User: The target is the protein Gp157, with this sequence: MIDVKLIRLITGEEIIAEVVDWSNGILTIQNALVVIPQQGQVGFAPWATVIDPDVPEIGLDMKHVIYSVAVAPQVIEQYSKLFGGPDIITPNKQLIL
The starting binder is a nanobody: EVQLVESGGGLVQAGDSLRLSCTASGRTSSILLMAWFRQAPGKEREFVSVIRWRSGNTDYADSVRGRFSISADSAKNTVYLQMNSLKPEDTAVYYCAVASFLNFFDPESDDDYDHWGQGTQVTVSS

The two are predicted to dock like this:
Amino acid sequence: MIDVKLIRLITGEEIIAEVVDWSNGILTIQNALVVIPQQGQVGFAPWATVIDPDVPEIGLDMKHVIYSVAVAPQVIEQYSKLFGGPDIITPNKQLIL
Amino acid sequence: EVQLVESGGGLVQAGDSLRLSCTASGRTSSILLMAWFRQAPGKEREFVSVIRWRSGNTDYADSVRGRFSISADSAKNTVYLQMNSLKPEDTAVYYCAVASFLNFFDPESDDDYDHWGQGTQVTVSS
Repeated sequence: MIDVKLIRLITGEEIIAEVVDWSNGILTIQNALVVIPQQGQVGFAPWATVIDPDVPEIGLDMKHVIYSVAVAPQVIEQYSKLFGGPDIITPNKQLIL
Repeated sequence: EVQLVESGGGLVQAGDSLRLSCTASGRTSSILLMAWFRQAPGKEREFVSVIRWRSGNTDYADSVRGRFSISADSAKNTVYLQMNSLKPEDTAVYYCAVASFLNFFDPESDDDYDHWGQGTQVTVSS
């Protein structure tokens, strides 16, 4: 189970991200989506889009974090599908056993 | 910004297989979902299949589950739809779609997709 948090930054932005570690004044996250307010709902888009895919972790200085809170279970489920791992994959009728 | 090029459509007989492909180019670093939709003449466009780009997690419409398989080659920014055991009711224009912004967190909703290909015709005769 991945640790998913809603994080509000001092910029006023909210992001939803996997928390990997918290130590030494640094909140280490990955797979961040920025939460974008809509009328009556919210949208989601990648927050850090051009980072090195082989080094996906981002260290946030905790002085720039206002809060880090739990996320609704339905949002956790959809977030986990996006980033958590693949289903069983059966391309081109390969053997399934 | 993002361009989608579909290929692989054609005329086949019931029971045949066909493989569609869709290659994304341009600003692809923000892609969250790639999906296939289809539209038969006189009908509304309907969801066929989705792959979550980062995780590889997939889902399918009930009408195609077990017959169609979606896969991706992330190095080529390409998604494939392997269509097996084709039926005349699968006849439609098949559209590739990408989502980089999720309005509803609902991959079956066409409102979650912000770029669409021009479509490729699949015709299945009896």
Where does it sit?

Model: Across strands bearing target L33, Q41 and F44, and a neighbouring helical stretch bearing V75, Q78, Y79, K81, L82 and F83. Numbering is sequential along each chain, not an antibody scheme. All structures and binding outcomes here are computed predictions, not measurements.

User: How does L102->N with F104->D look for binding?

Model: Poor; predicted binding deteriorates sharply. Binder L102 rests against target F44, their backbones hydrogen-bonded, while binder F104 touches target Q41. The variant has no reliable pose, perhaps because two hydrophobic side chains turn polar.

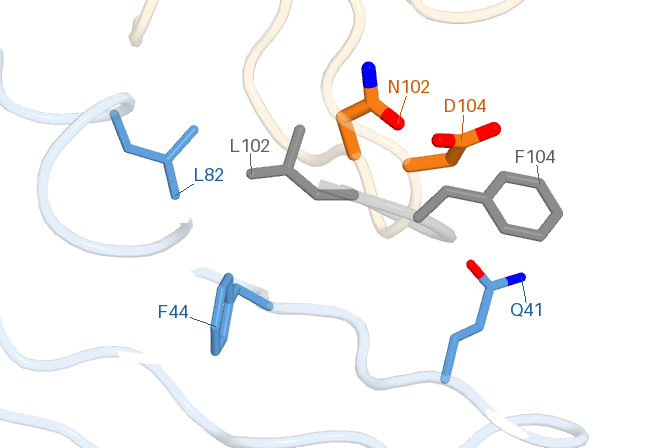
L102->N and F104->D, with old side chains gray, new ones orange, and target Q41, F44 and L82 blue. These views use one predicted model apiece and draw its polar contacts as dashes; the description keeps to bonds found in a majority of the models.

User: If the binder carried F101->V and F105->Y, would binding get stronger?

Model: No, predicted binding stays about the same. V101 keeps target I36 and G43 but loses Q38. Y105 leaves the largely hydrophobic patch around target F44, V75 and L82 to hydrogen-bond with Q41. Binder F104 moves onto target F44, possibly compensating.

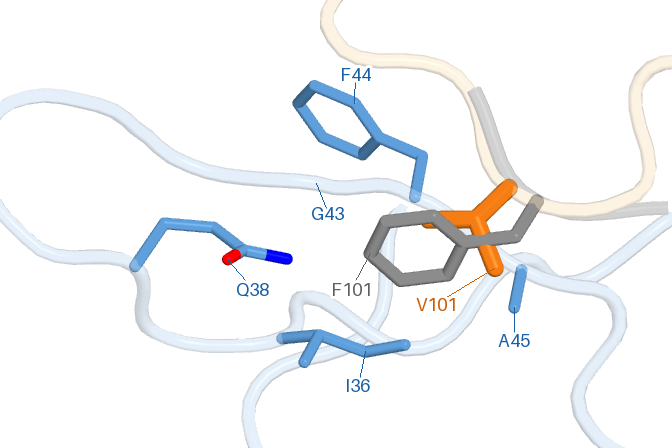
F101->V beside target I36, Q38 and G43.

User: True or false: the L32->I variant binds less tightly than the best design so far.

Model: True, it is predicted to bind less tightly. Isoleucine keeps target P46 and L82 but loses target L33, suggesting that branching nearer the backbone fits less well.

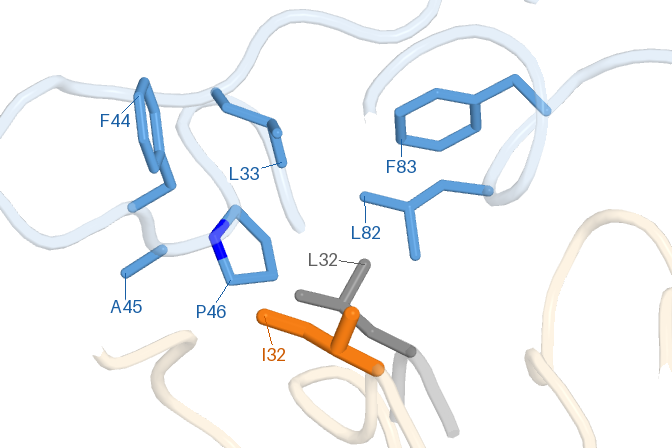
L32->I beside target L33, P46 and L82.

User: Assuming a variant with S55->D and L102->Q were built, would it beat the best design so far?

Model: Probably not; it is expected to fall far short. No dependable pose emerges. Binder S55 hydrogen-bonds to the backbone of target K81 and L82, where aspartate's side chain could not donate a bond. Glutamine may also suit target F44 poorly.

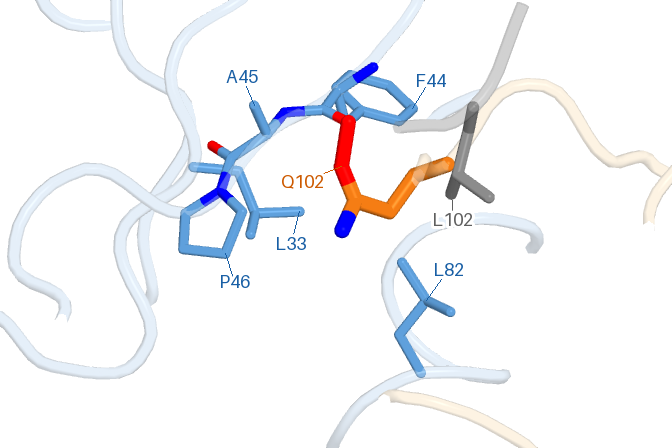
L102->Q near target F44 and L82.

User: How does R52->E with G56->W look?

Model: Poor; modelled binding drops steeply. Binder R52 lies against target K81 and L82, while binder G56 makes no lasting contact. The variant's placement is uncertain; losing arginine's packing or glycine's flexibility could be responsible.

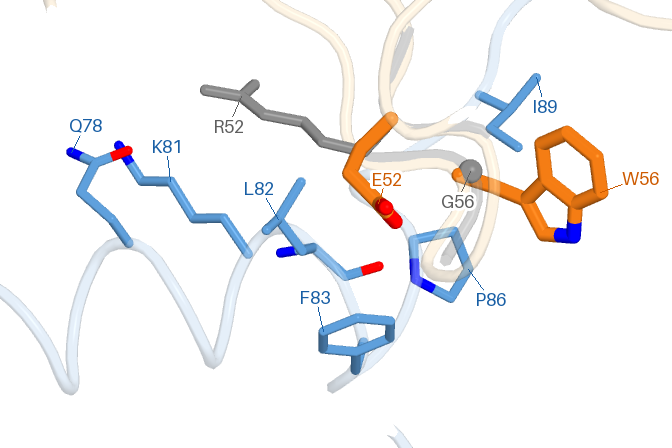
R52->E and G56->W overlaid on the earlier pose, near target K81, L82 and F83.

User: Would L32->Q with G56->A strengthen binding?

Model: No, it is predicted to weaken greatly, leaving no clear pose. Polar glutamine may be a poor partner for target L33, P46 and L82, though the glycine replacement could also matter.

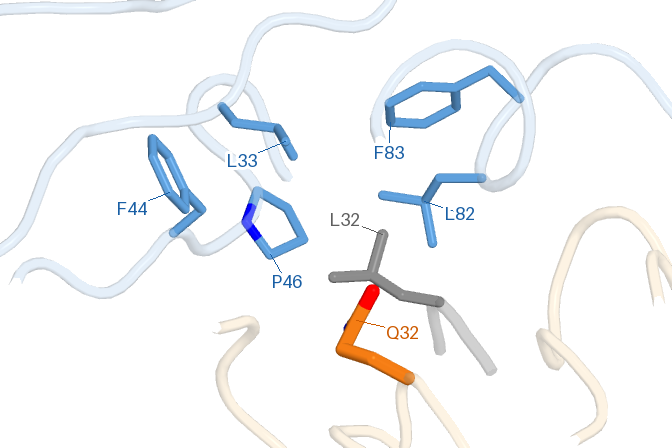
L32->Q near target L33, P46 and L82.

User: True or false: R52->D alone loosens binding.

Model: True, and the predicted loss is large. Binder R52 sits near target K81, both positive, so an acid looks attractive, yet no convincing pose results. Arginine's long reach across K81 and L82 may matter more than the repulsion.

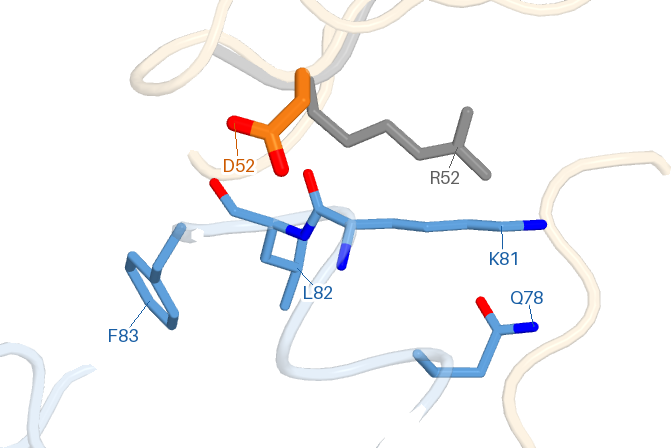
R52->D overlaid on the earlier pose, near target K81 and L82.

User: Would a variant with R27->T and L33->I beat the best design so far?

Model: Probably not; they are predicted to be even. Binder position 27 has no stable contact either way, and binder position 33 only grazes target L82, so the interface hardly changes.

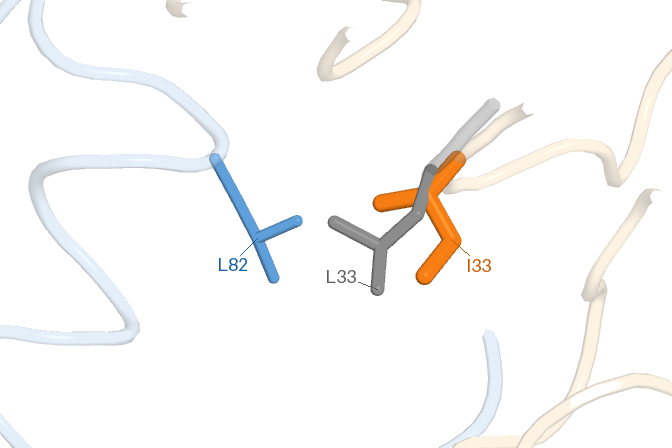
Binder L33->I near target L82.

User: How does S30->F with F105->L look?

Model: Unremarkable, with predicted binding about unchanged. F30 settles against target T49, which serine only brushes. L105 keeps target V75 and Q78 but loses L33, F44, Y79 and L82, while binder L102 picks up L82. Gains and losses may cancel.

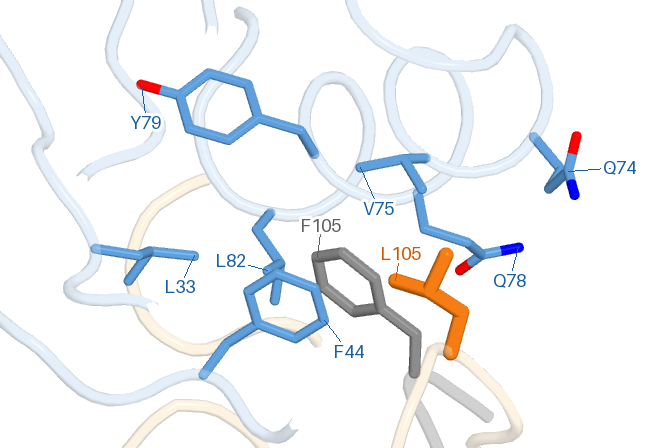
F105->L near target F44, V75 and Q78.

User: If the binder carried N57->L and L102->F, would binding get stronger?

Model: No, it is expected to weaken instead. L57 still touches target K81. F102 keeps the backbone bond to target F44 but packs against L82 instead, and binder F105 loses both residues. The larger ring may crowd this patch, despite new contacts from binder N103 and F104.

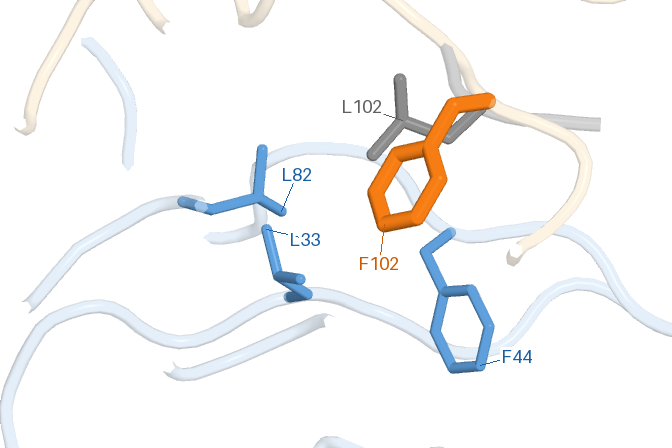
L102->F beside target L33, F44 and L82.

User: True or false: the variant with L102->V and D106->K binds less tightly.

Model: False; it is predicted to bind more tightly, and both changes carry forward. V102 retains the packing and backbone bond with target F44, while K106 reaches target Q41, unlike aspartate. Binder N103 gains a hydrogen bond to Q41, binder F104 shifts onto target F44 and V75, and binder F105 releases target F44 and Q78. This rearrangement may explain the gain, but neither change can be credited alone.

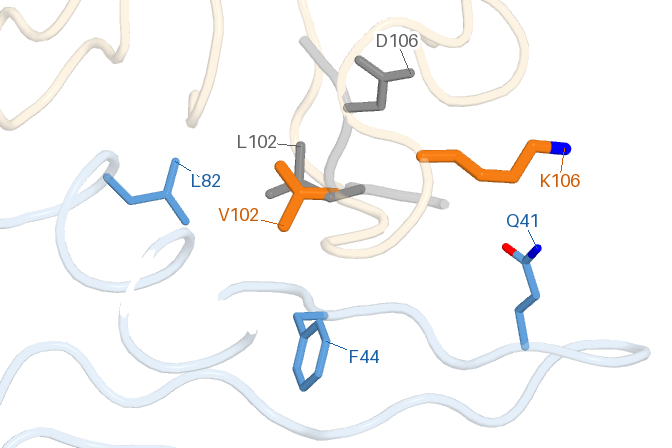
L102->V and D106->K beside target Q41, F44 and L82.

User: Assuming F101->T were added, would it beat that new best design?

Model: Most likely, yes; predicted binding improves, and the change is kept. Phenylalanine touches target I36, Q38 and G43, whereas threonine touches only G43. The contacts don't explain the improvement.

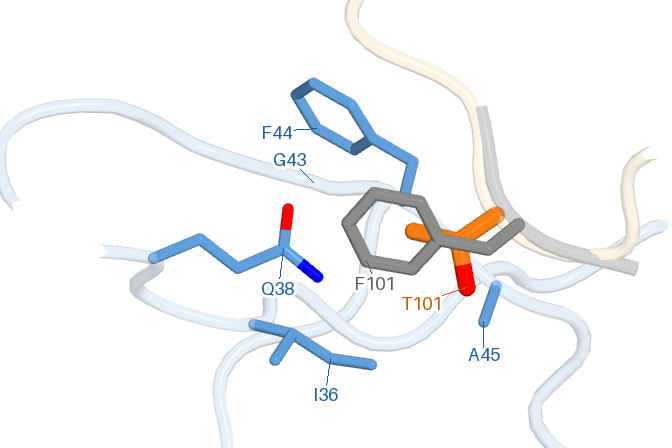
F101->T beside target I36, Q38 and G43.

User: How does S55->Y with F104->Y look?

Model: Poor; computed binding falls sharply, with no trustworthy pose. Binder S55 hugs the backbone of target K81 and L82, where tyrosine may not fit. Binder F104 now nestles among target L33, F44, V75, Q78, Y79 and L82, where burying a hydroxyl could be costly.

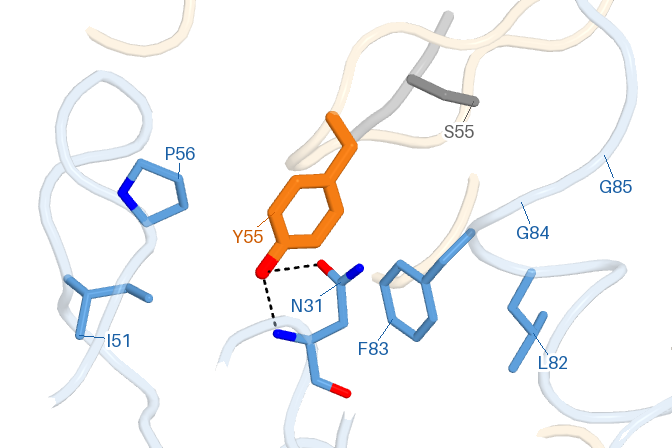
S55->Y near target L82, F83 and G84.

User: Would S29->H with S55->Q strengthen binding?

Model: No, predicted binding weakens. H29 gains packing against target T49. Q55 trades serine's bonds to the target backbone for one to target N31, while binder R54 and N57 lose target F83 and K81, respectively. The longer side chain may displace CDR2.

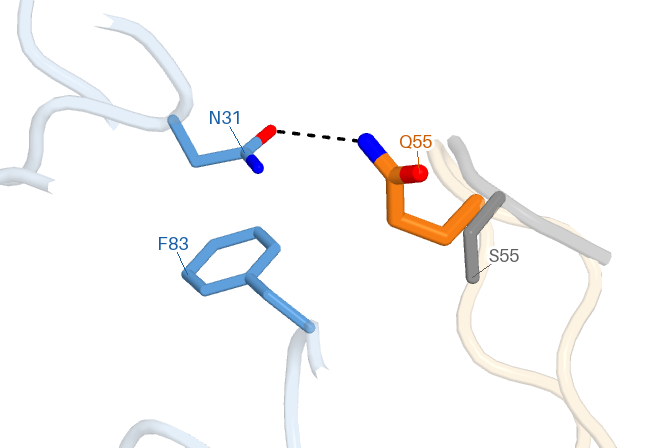
S55->Q near target N31 and F83, with the old binder overlaid on the new pose.

User: True or false: the N103->I variant binds less tightly than the best design so far.

Model: True, far less tightly in the prediction. Isoleucine touches target Q41 but cannot reproduce asparagine's hydrogen bond. Binder F104 also loses target L33 and a backbone hydrogen bond to Q74. The link to Q41 plausibly steadies CDR3.

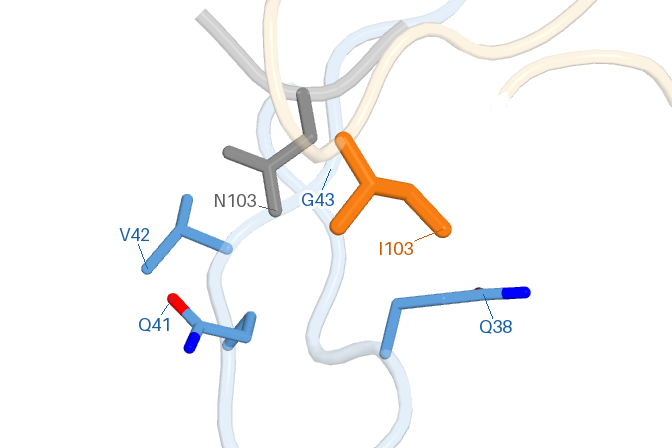
N103->I beside target Q38 and Q41.

User: Assuming a variant with L32->F and N57->H were built, would it beat the best design so far?

Model: Probably not; it is predicted to fall far short. Binder L32 fits against target L33 and P46, and binder N57 against target K81. The variant has no settled pose; phenylalanine may fit leucine's space poorly, though histidine could contribute.

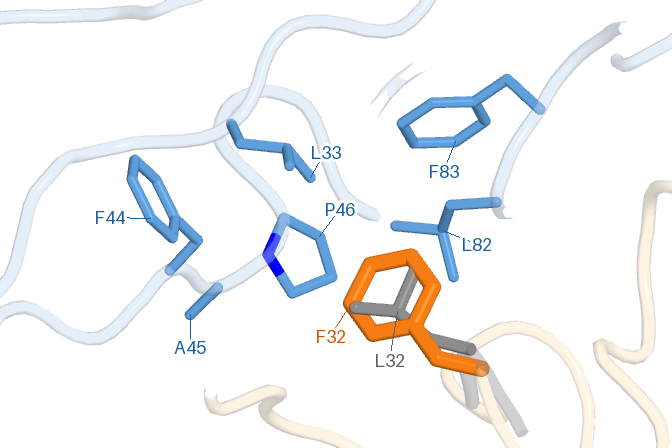
L32->F near target L33, P46 and L82.

User: How does S30->R with P107->I look for binding?

Model: Promising; modelled binding improves, and both changes stay. R30 lies against target T49, which serine hardly reaches, while I107 gives up proline's contact with target Q78. The T49 packing may help, though neither change is isolated, and earlier variants gain that contact without improving. Binder F104 loses target L33 and the Q74 bond here too, so those contacts seem dispensable.

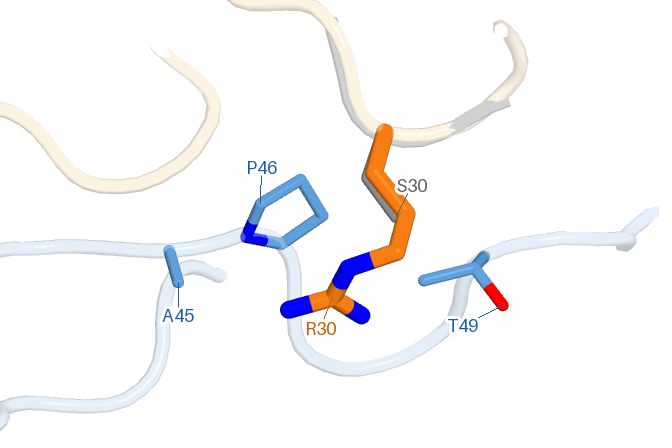
S30->R beside target P46 and T49.

User: What is the overall best, and what does this target want?

Model: The best design carries S30->R, F101->T, L102->V, D106->K and P107->I: EVQLVESGGGLVQAGDSLRLSCTASGRTSRILLMAWFRQAPGKEREFVSVIRWRSGNTDYADSVRGRFSISADSAKNTVYLQMNSLKPEDTAVYYCAVASTVNFFKIESDDDYDHWGQGTQVTVSS

It is predicted to bind far better than the start, with moderate confidence in its interface.

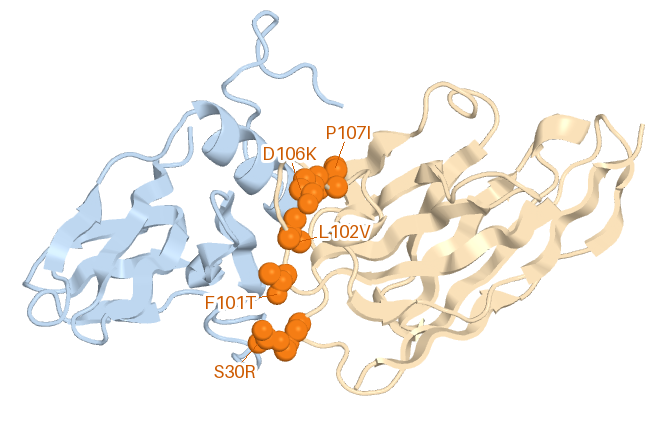
The final complex, with the target pale blue, the binder pale orange and changed side chains as orange spheres.

The predictions favor a CDR3 with phenylalanine at 104 against target F44, V75, Y79 and L82, supported by binder F105. Alongside belong compact T101 and V102, the latter backbone-bonded to target F44, and a hydrogen-bonding N103 for target Q41. Elsewhere they favor leucine at 32 against target L33 and P46, long R52 across target K81 and L82, and small S55 bonding to the target backbone. They disfavor acids at binder 52 and isoleucine at 32 or 103. With less certainty, because those changes come paired, they also disfavor larger residues at 55 and polar or aromatic ones at 102.